Scientist: Which surface of the target does the nanobody cover?

Colleague: A patch of helices and adjoining loops on YyaC, a spore protease from Clostridium. Every structure and binding change we discuss is a computational prediction, not an observation.

Scientist: The target sequence is: MKCHLSNIKENSEMKDELITYLNNLITEKISIKKYNSITIACIGTDRCTGDSLGPIVGDLLERKKWGNVNIVGSLEYPLHAKNIEERMGCVPDDSLIIGIDACLGDLKSIGCIRIEDKSLHPGAGVNKDLPPVGDISITGIVNLSGCLGFMTLQNTRLYTVIELAKCIANTLSEVIPFVDLNIETEEFMEEIIL

The starting nanobody is: QVQLVESGGGLVQAGGSLRLSCAASGFTVSSSNTAWYRQAPGKEREWVAAINRSGDRTKYADSVKGRFTISRDNAKNTVYLQMNSLKPEDTAVYYCYVPNDDFYWGQGTQVTVSA

Predicted complex (target, then binder):
């Protein structure tokens, strides 16, 4: 699902659709596999504006202290290509992982949030074979795609990145606290026993 | 400008009840989820209860489950926390919280439960 920032801010129905879509993806994942926690993997660095989306989202979310929810990646402790394999290796196998990253896209897509039922592929643009991250991906489209991708990320307006980060963090805040991993587990175990 | 104003705190004996109110201005309470947090002296702020955007789901910390009830009145643009069977360990400043774009907090209301 892809939605522009302006539509989310101005239209409560679009905001509800985005929240419902994310909640439905999480519900599908936890209906298939038992999870004991949720991990939000906020990918990127503050070394360039266009790649700072994940770290800003992580910084906004760390203040929440939601039980059973881990935040990996922030402005102070970025989750980036050099440490992602090690740090994601410390995440429990029974954690539902939601990956957050910036991306480049078409002119019409700049300022959009994209939520997808798939892993993020870090390092794909730099010919590195890094392991995929996450069960669900949330990406913010920060600038135009093209052959100068890294320079485009460096020249991305921080305002655009902050507005996307706030919107992603708000969307997560409307869904993640209300996920009940324990109630679904209790219902499943009760049915098996009976 | 978003504002959250808590009220309804006070001194109450153990086993008593209080109803906290969080009056919102600058936004519609049904456009966002709302949570209650509390902070006892010398402790970190802890989550207490939440009501989702649509109002059909609620969640409670284990320490208050069965005693506290969060609710919302959209006509008054207000969220409530009904606190029953109060214990001395419920003594804290209670904060209303809305995870809007800027993550708004109220200024807090003191609840004191005497033995």
């Amino acid at each position: 699902m892809k939605c522009h920032l302006s539509n989310i801010k101005e239209n409560s129905e679009m905001k509800d659709e985005l929240i419902t879509y994310l909640n439905n993806l999480i519900t599908e994942k936890i209906s298939i596999k038992k999870y004991n926690s949720i991990t939000i993997a906020c990918i990127g660095t503050d070394r360039c504006t266009g790649d700072s989306l994940g770290p800003i989202v992580g910084d906004l979310l760390e203040r929440k202290k939601w039980g059973n929810v881990n935040i990996v990646g922030s402005l102070e402790y970025p989750l980036h290509a050099k440490n992602i394999e090690e740090r994601m290796g410390c995440v429990p196998d029974d954690s539902l992982i939601i990956g957050i990253d910036a991306c480049l896209g078409d002119l019409k897509s700049i300022g959009c949030i994209r939520i997808e039922d798939k892993s993020l592929h870090p390092g794909a643009g730099v010919n590195k074979d890094l392991p995929p991250v996450g069960d669900i991906s949330i990406t913010g489209i920060v600038n135009l795609s093209g052959c100068l991708g890294f320079m485009t990320l460096q020249n991305t307006r921080l305002y655009t990145v902050i507005e996307l980060a706030k919107c992603i963090a708000n969307t997560l805040s409307e869904v993640i606290p209300f996920v009940d991993l324990n109630i679904e587990t209790e219902e499943f175990m009760e049915e098996i026993i009976l | 400008q978003v504002q959250l104003v808590e009220s309804g705190g006070g001194l109450v004996q153990a086993g008593g009840s209080l109803r906290l109110s969080c009056a919102a201005s600058g936004f519609t309470v049904s456009s966002s989820n709302t949570a209650w947090y509390r902070q006892a002296p010398g402790k970190e702020r802890e989550w207490v209860a939440a009501i989702n955007r649509s109002g059909d789901r609620t969640k409670y910390a284990d320490s208050v489950k069965g005693r506290f009830t969060i609710s919302r009145d959209n006509a008054k643009n207000t969220v409530y926390l009904q606190m029953n069977s109060l214990k001395p360990e419920d003594t804290a400043v209670y904060y209303c919280y809305v995870p809007n774009d800027d993550f708004y907090w109220g200024q807090g209301t003191q609840v004191t439960v005497s033995a």

Numbering runs sequentially along each chain, with no antibody scheme, and every replacement is in the binder. The first round changes serine 31 to aspartate in CDR1 and proline 99 to leucine in CDR3. The start has no reliable pose, so neither has known contacts. Does this reduce predicted affinity?

Colleague: Yes, it reduces it. The variant has no reliable pose either, so contacts offer no explanation. The start remains the running best.

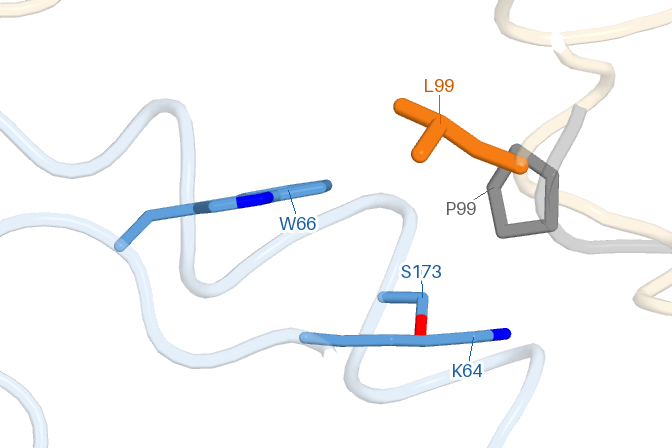
Proline 99 to leucine near target Lys64, Trp66 and Ser173, with the old side chain gray, the new one orange and target residues blue. Each close-up shows one of several predicted models, with close polar atoms joined by dashes; the description keeps to bonds found in a majority of the models.

Scientist: Is the binder improved by serine 32 to glutamate in CDR1 with aspartate 101 to histidine in CDR3, again with no known contacts?

Colleague: It appears not; predicted binding worsens. The pose stays uncertain, and so does the cause.

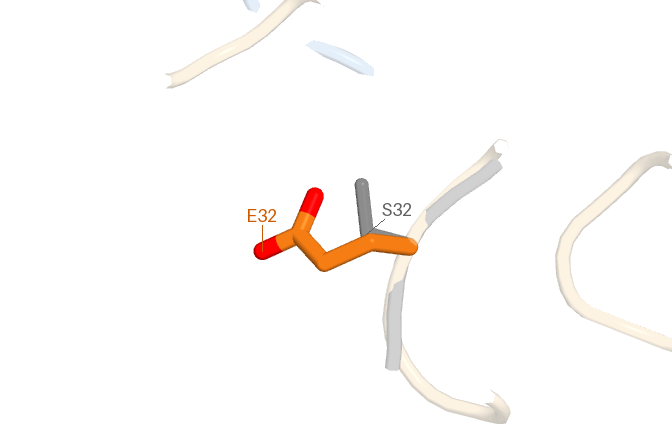
Serine 32 to glutamate, with the old binder laid onto the new pose and no target residue close enough to draw.

Scientist: Would asparagine 33 to threonine in CDR1 with alanine 50 to glycine in CDR2 leave binding unaffected? Neither has an established partner.

Colleague: No, predicted binding rises, and this becomes the running best. A credible pose appears: binder Thr33 hydrogen-bonds to target Glu174 through backbone and side chain and rests against target Phe178, which Gly50 just grazes. Threonine's hydroxyl and methyl may suit this mixed surface while glycine makes room, but their contributions can't be separated.

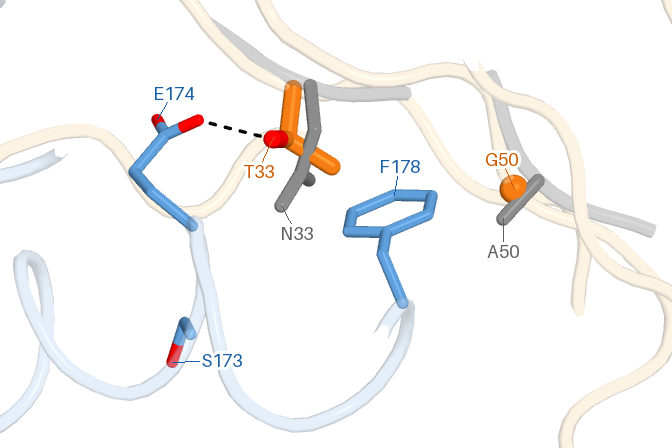
Asparagine 33 to threonine and alanine 50 to glycine, with target Ser173, Glu174 and Phe178.

Scientist: In CDR2, Arg57 lies against target Phe178 and hydrogen-bonds to its backbone. Claim: the arginine 57 to leucine variant and the running best bind about equally. True or false?

Colleague: True, about equally in the prediction, so arginine stays. Leucine gives up the hydrogen bond but keeps the packing, which suggests nonpolar contact is enough here.

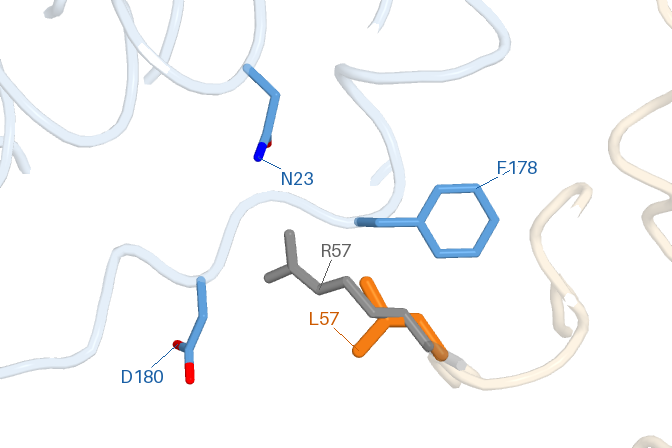
Arginine 57 to leucine, with target Asn23, Phe178 and Asp180.

Scientist: Binder Ser32 and Thr33 both hydrogen-bond to target Glu174, and Thr33 also touches Phe178. Does serine 32 to glutamine with threonine 33 to phenylalanine reduce affinity?

Colleague: Yes, predicted affinity falls sharply, and the pose becomes unreliable. Both side chains grow and both hydroxyls vanish, so crowding or lost hydrogen bonds could be responsible.

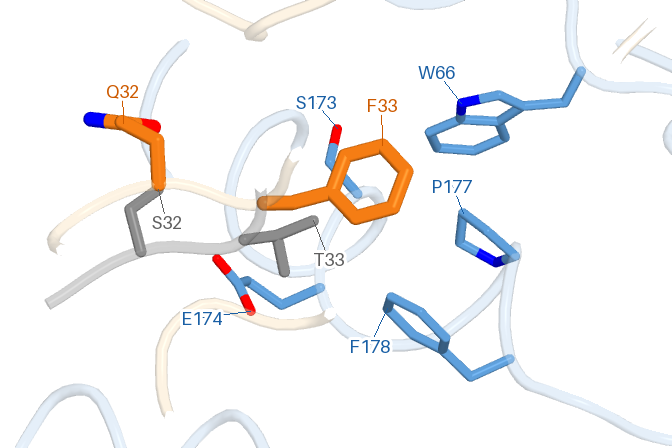
Threonine 33 to phenylalanine and serine 32 to glutamine, with target Trp66, Glu174 and Phe178.

Scientist: Is the binder improved by serine 32 to alanine with tyrosine 97 to phenylalanine? Ser32 bonds to target Glu174, while Tyr97, in CDR3, lies against target Lys64 and hydrogen-bonds to it.

Colleague: It appears not; predicted binding is far worse, with no dependable pose. Each replacement removes just a hydroxyl, so at least one of those groups probably matters here.

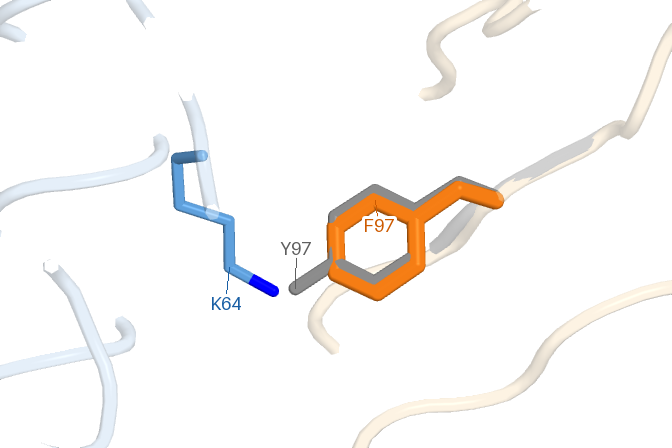
Tyrosine 97 to phenylalanine, with target Lys64.

Scientist: In CDR2, Asn52 touches target Phe178. Arg53 forms a salt bridge with target Asp16 and lies against Lys15, despite their like charges. Would asparagine 52 to aspartate with arginine 53 to serine leave binding unaffected?

Colleague: No, predicted binding drops steeply and the pose is no longer trustworthy. Losing the salt bridge could explain it, as could placing a negative charge beside an aromatic ring.

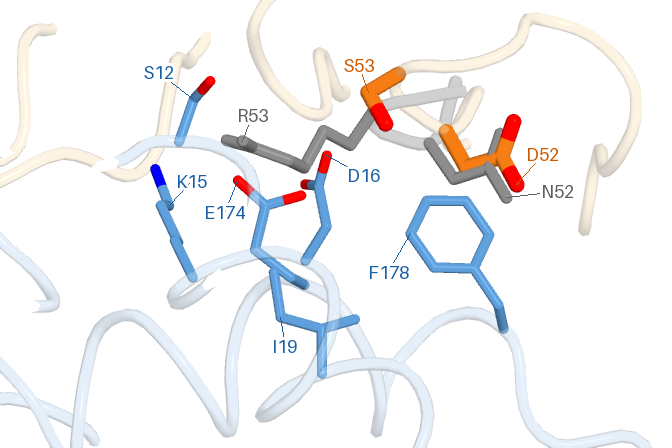
Arginine 53 to serine and asparagine 52 to aspartate, with target Lys15, Asp16 and Phe178.

Scientist: Binder Ser31 only brushes target Lys15. Claim: serine 31 to aspartate, now alone, binds about as well as the running best. True or false?

Colleague: True, as modelled, and it isn't kept. Asp31 gains a backbone hydrogen bond to Lys15 but no salt bridge, so its charge seems to add little.

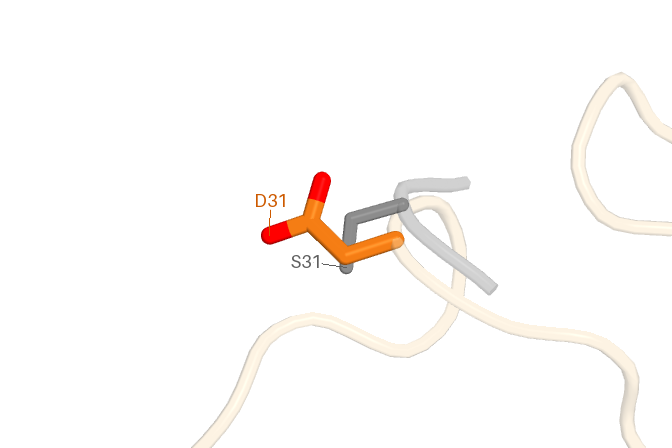
Serine 31 to aspartate, with no target residue close enough to draw.

Scientist: Does arginine 53 to valine, by itself, reduce affinity? That is the arginine touching target Lys15 and paired with Asp16.

Colleague: Yes, the predicted loss is large, and no convincing pose remains. This isolates position 53. Like serine, valine is short and uncharged, so the long reach to Asp16 looks important.

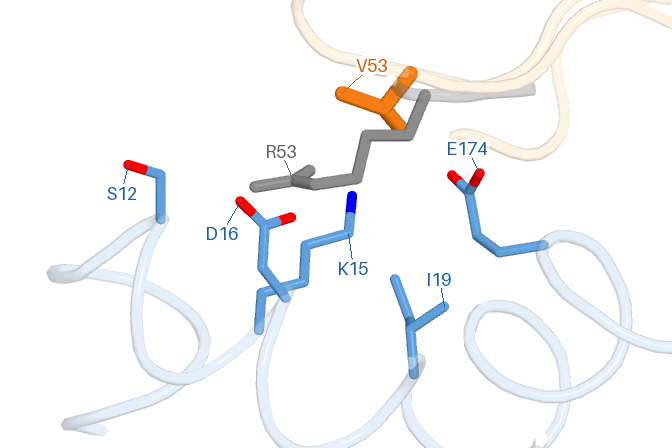
Arginine 53 to valine, with target Lys15, Asp16 and Ile19.

Scientist: Is the binder improved by serine 32 to alanine with lysine 59 to aspartate? Ser32 bonds to target Glu174; Lys59, in CDR2, rests on target Phe178 and hydrogen-bonds to the Val179 backbone.

Colleague: It appears not; computed binding is much worse and the pose uncertain. Aspartate lacks lysine's length and donor group, and may be repelled by target Asp180. But both variants carrying Ala32 fare badly, so I can't single out position 59.

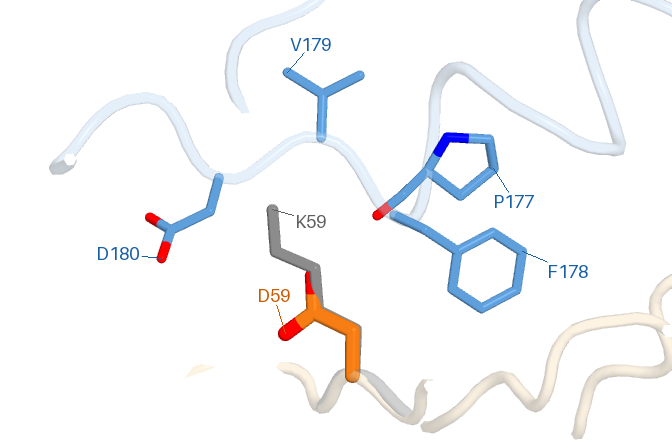
Lysine 59 to aspartate, with the variant laid onto the earlier design's pose beside target Phe178, Val179 and Asp180.

Scientist: Binder Pro99 touches target Ser173 and makes a backbone hydrogen bond to Asn170. Would proline 99 to glutamate leave binding unaffected?

Colleague: No, predicted binding rises, giving a new running best. Glu99 forms a salt bridge with target Lys64 and hydrogen-bonds to Asn170, as does the backbone of binder Asn100. The charge pair plausibly outweighs the losses: Ser32 and the Thr33 backbone release Glu174, and Tyr97 stops packing against Lys64.

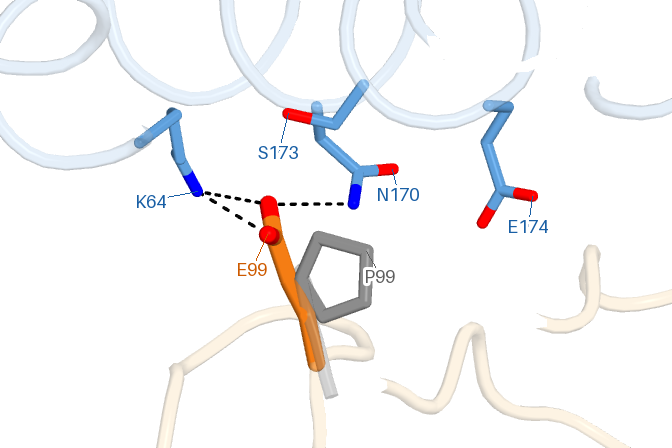
Proline 99 to glutamate, with target Lys64, Asn170 and Ser173.

Scientist: Thr58, in CDR2, grazes target Phe178, and Glu99 holds Lys64 and Asn170. Claim: threonine 58 to valine with glutamate 99 to aspartate binds about as well as the running best. True or false?

Colleague: False; the variant is predicted to bind worse. Val58 still grazes Phe178. Asp99 keeps both partners and adds target Ser173, and binder Asp102 gains a salt bridge with target Lys166. The contacts don't explain the decline.

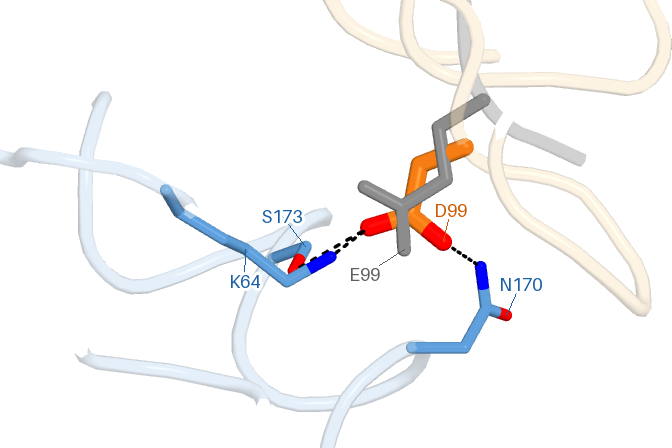
Glutamate 99 to aspartate, with target Lys64, Asn170 and Ser173.

Scientist: Binder Thr33 bonds to target Glu174 and touches Phe178, which Gly50 scarcely reaches. Does threonine 33 to histidine with glycine 50 to phenylalanine reduce affinity?

Colleague: Yes, greatly, in the prediction. His33 touches both residues but makes no hydrogen bond. Phe50 presses against target Trp66, Pro177 and Phe178, while the binder's framework Tyr37 loses its packing on Lys64. Two added rings may push the binder out of position.

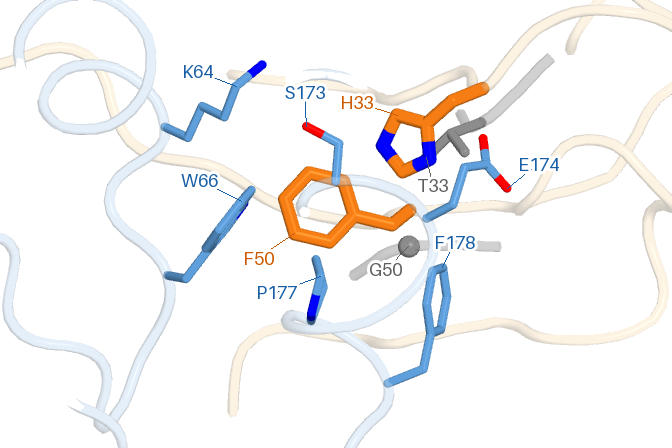
Threonine 33 to histidine and glycine 50 to phenylalanine, with target Trp66, Glu174, Pro177 and Phe178.

Scientist: Binder Arg57 now hydrogen-bonds to target Asn23 besides holding Phe178, and Thr58 skims that ring. Is the binder improved by arginine 57 to proline with threonine 58 to serine?

Colleague: It appears not; predicted binding worsens. Ser58 settles against target Pro177 and Phe178, but Pro57 hardly reaches the ring and makes no hydrogen bonds. Binder Lys59 also leaves Phe178, and Glu99 releases target Asn170. Proline may distort the loop, though it isn't tested alone.

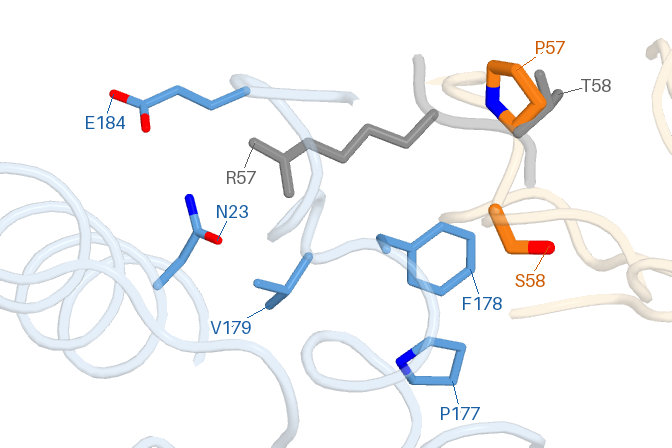
Arginine 57 to proline and threonine 58 to serine, with target Asn23, Pro177 and Phe178.

Scientist: Would glycine 50 to tyrosine alone leave binding unaffected, given the glycine's faint contact with target Phe178?

Colleague: No, predicted binding drops, even though Tyr50 packs against target Pro177 and Phe178. Together with the phenylalanine variant, that suggests there is too little room for a ring. The bridge from binder Asp102 to target Lys166 appears here and in the previous three variants, yet all four fall behind.

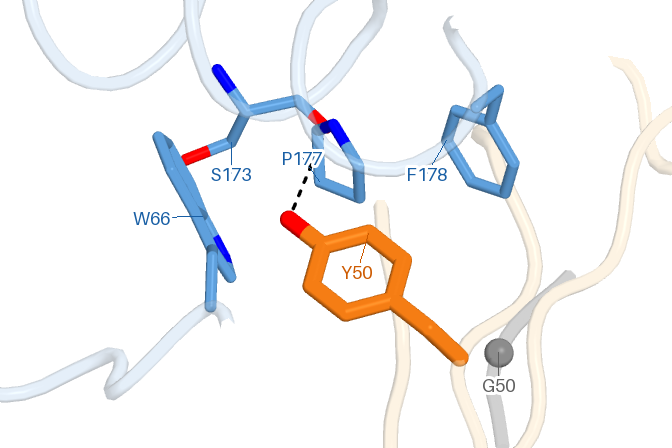
Glycine 50 to tyrosine, with target Trp66, Pro177 and Phe178.

Scientist: Binder Arg57 contacts target Asn23 and Phe178, while Phe103, in CDR3, just brushes target Arg63. Claim: arginine 57 to lysine with phenylalanine 103 to aspartate binds about as well as the running best. True or false?

Colleague: False; the variant is predicted to bind better and becomes the running best. Lys57 keeps the Asn23 bond and Phe178 packing, without the backbone bond. Asp103 adds a second salt bridge to target Lys64; Glu99 now touches Ser173, and binder Asn100 releases Asn170. The new charge pair is a plausible cause, but neither replacement is isolated.

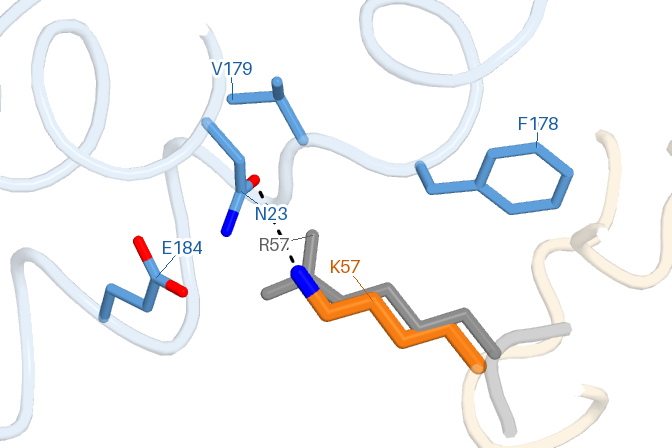
Arginine 57 to lysine, with target Asn23, Phe178 and Val179.

Scientist: Binder Glu99 engages target Lys64, Asn170 and Ser173. Asp101 lies against target Lys166, near the like-charged Glu163. Does glutamate 99 to arginine with aspartate 101 to asparagine reduce affinity?

Colleague: Yes, predicted affinity falls a long way, and the pose becomes doubtful. Together they strip two negative charges from a loop facing lysines and add a positive one, probably turning attraction into repulsion.

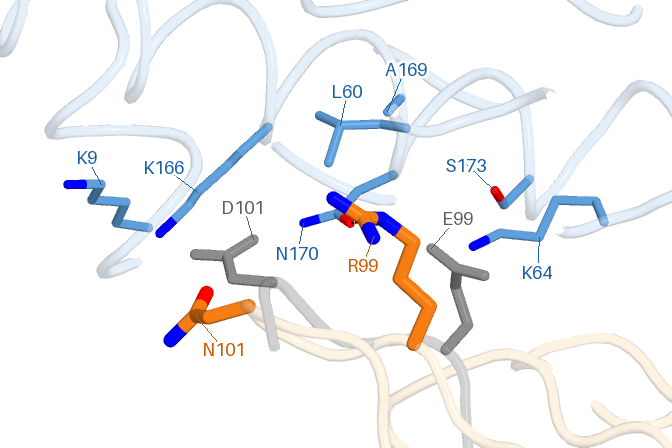
Glutamate 99 to arginine and aspartate 101 to asparagine, with target Lys64, Lys166 and Asn170.

Scientist: Which design is best overall?

Colleague: The one carrying Thr33, Gly50, Lys57, Glu99 and Asp103. Its predicted binding is far better than the start's, with moderate confidence in the interface.

Its sequence is: QVQLVESGGGLVQAGGSLRLSCAASGFTVSSSTTAWYRQAPGKEREWVAGINRSGDKTKYADSVKGRFTISRDNAKNTVYLQMNSLKPEDTAVYYCYVENDDDYWGQGTQVTVSA

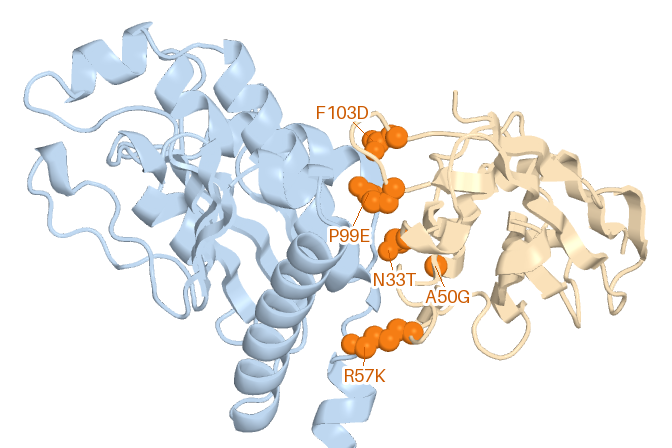
The whole final complex, with the target pale blue, the binder pale orange and side chains that differ from the start as orange spheres.

Scientist: So what does this target want from a binder?

Colleague: The predictions favor acidic and hydrogen-bonding groups around target Lys64: binder Glu99 and Asp103, with the tyrosines at 37 and 97. Alongside, framework Glu44 pairs with target Lys65, and Trp47 rests on target Trp66.

Around target Phe178, they favor a compact threonine at binder position 33, which also bonds to Glu174, glycine at 50, and packing from Asn52 and the long side chains at 57 and 59. Binder Arg53, reaching target Asp16, has the clearest support from a single replacement.

They disfavor a short, neutral residue at 53 and a ring at 50. On the weaker evidence of paired replacements, avoid rings at 33, proline at 57, aspartate at 59, positive charge at 99 and replacing Ser32. Extra contacts alone don't guarantee better predicted binding.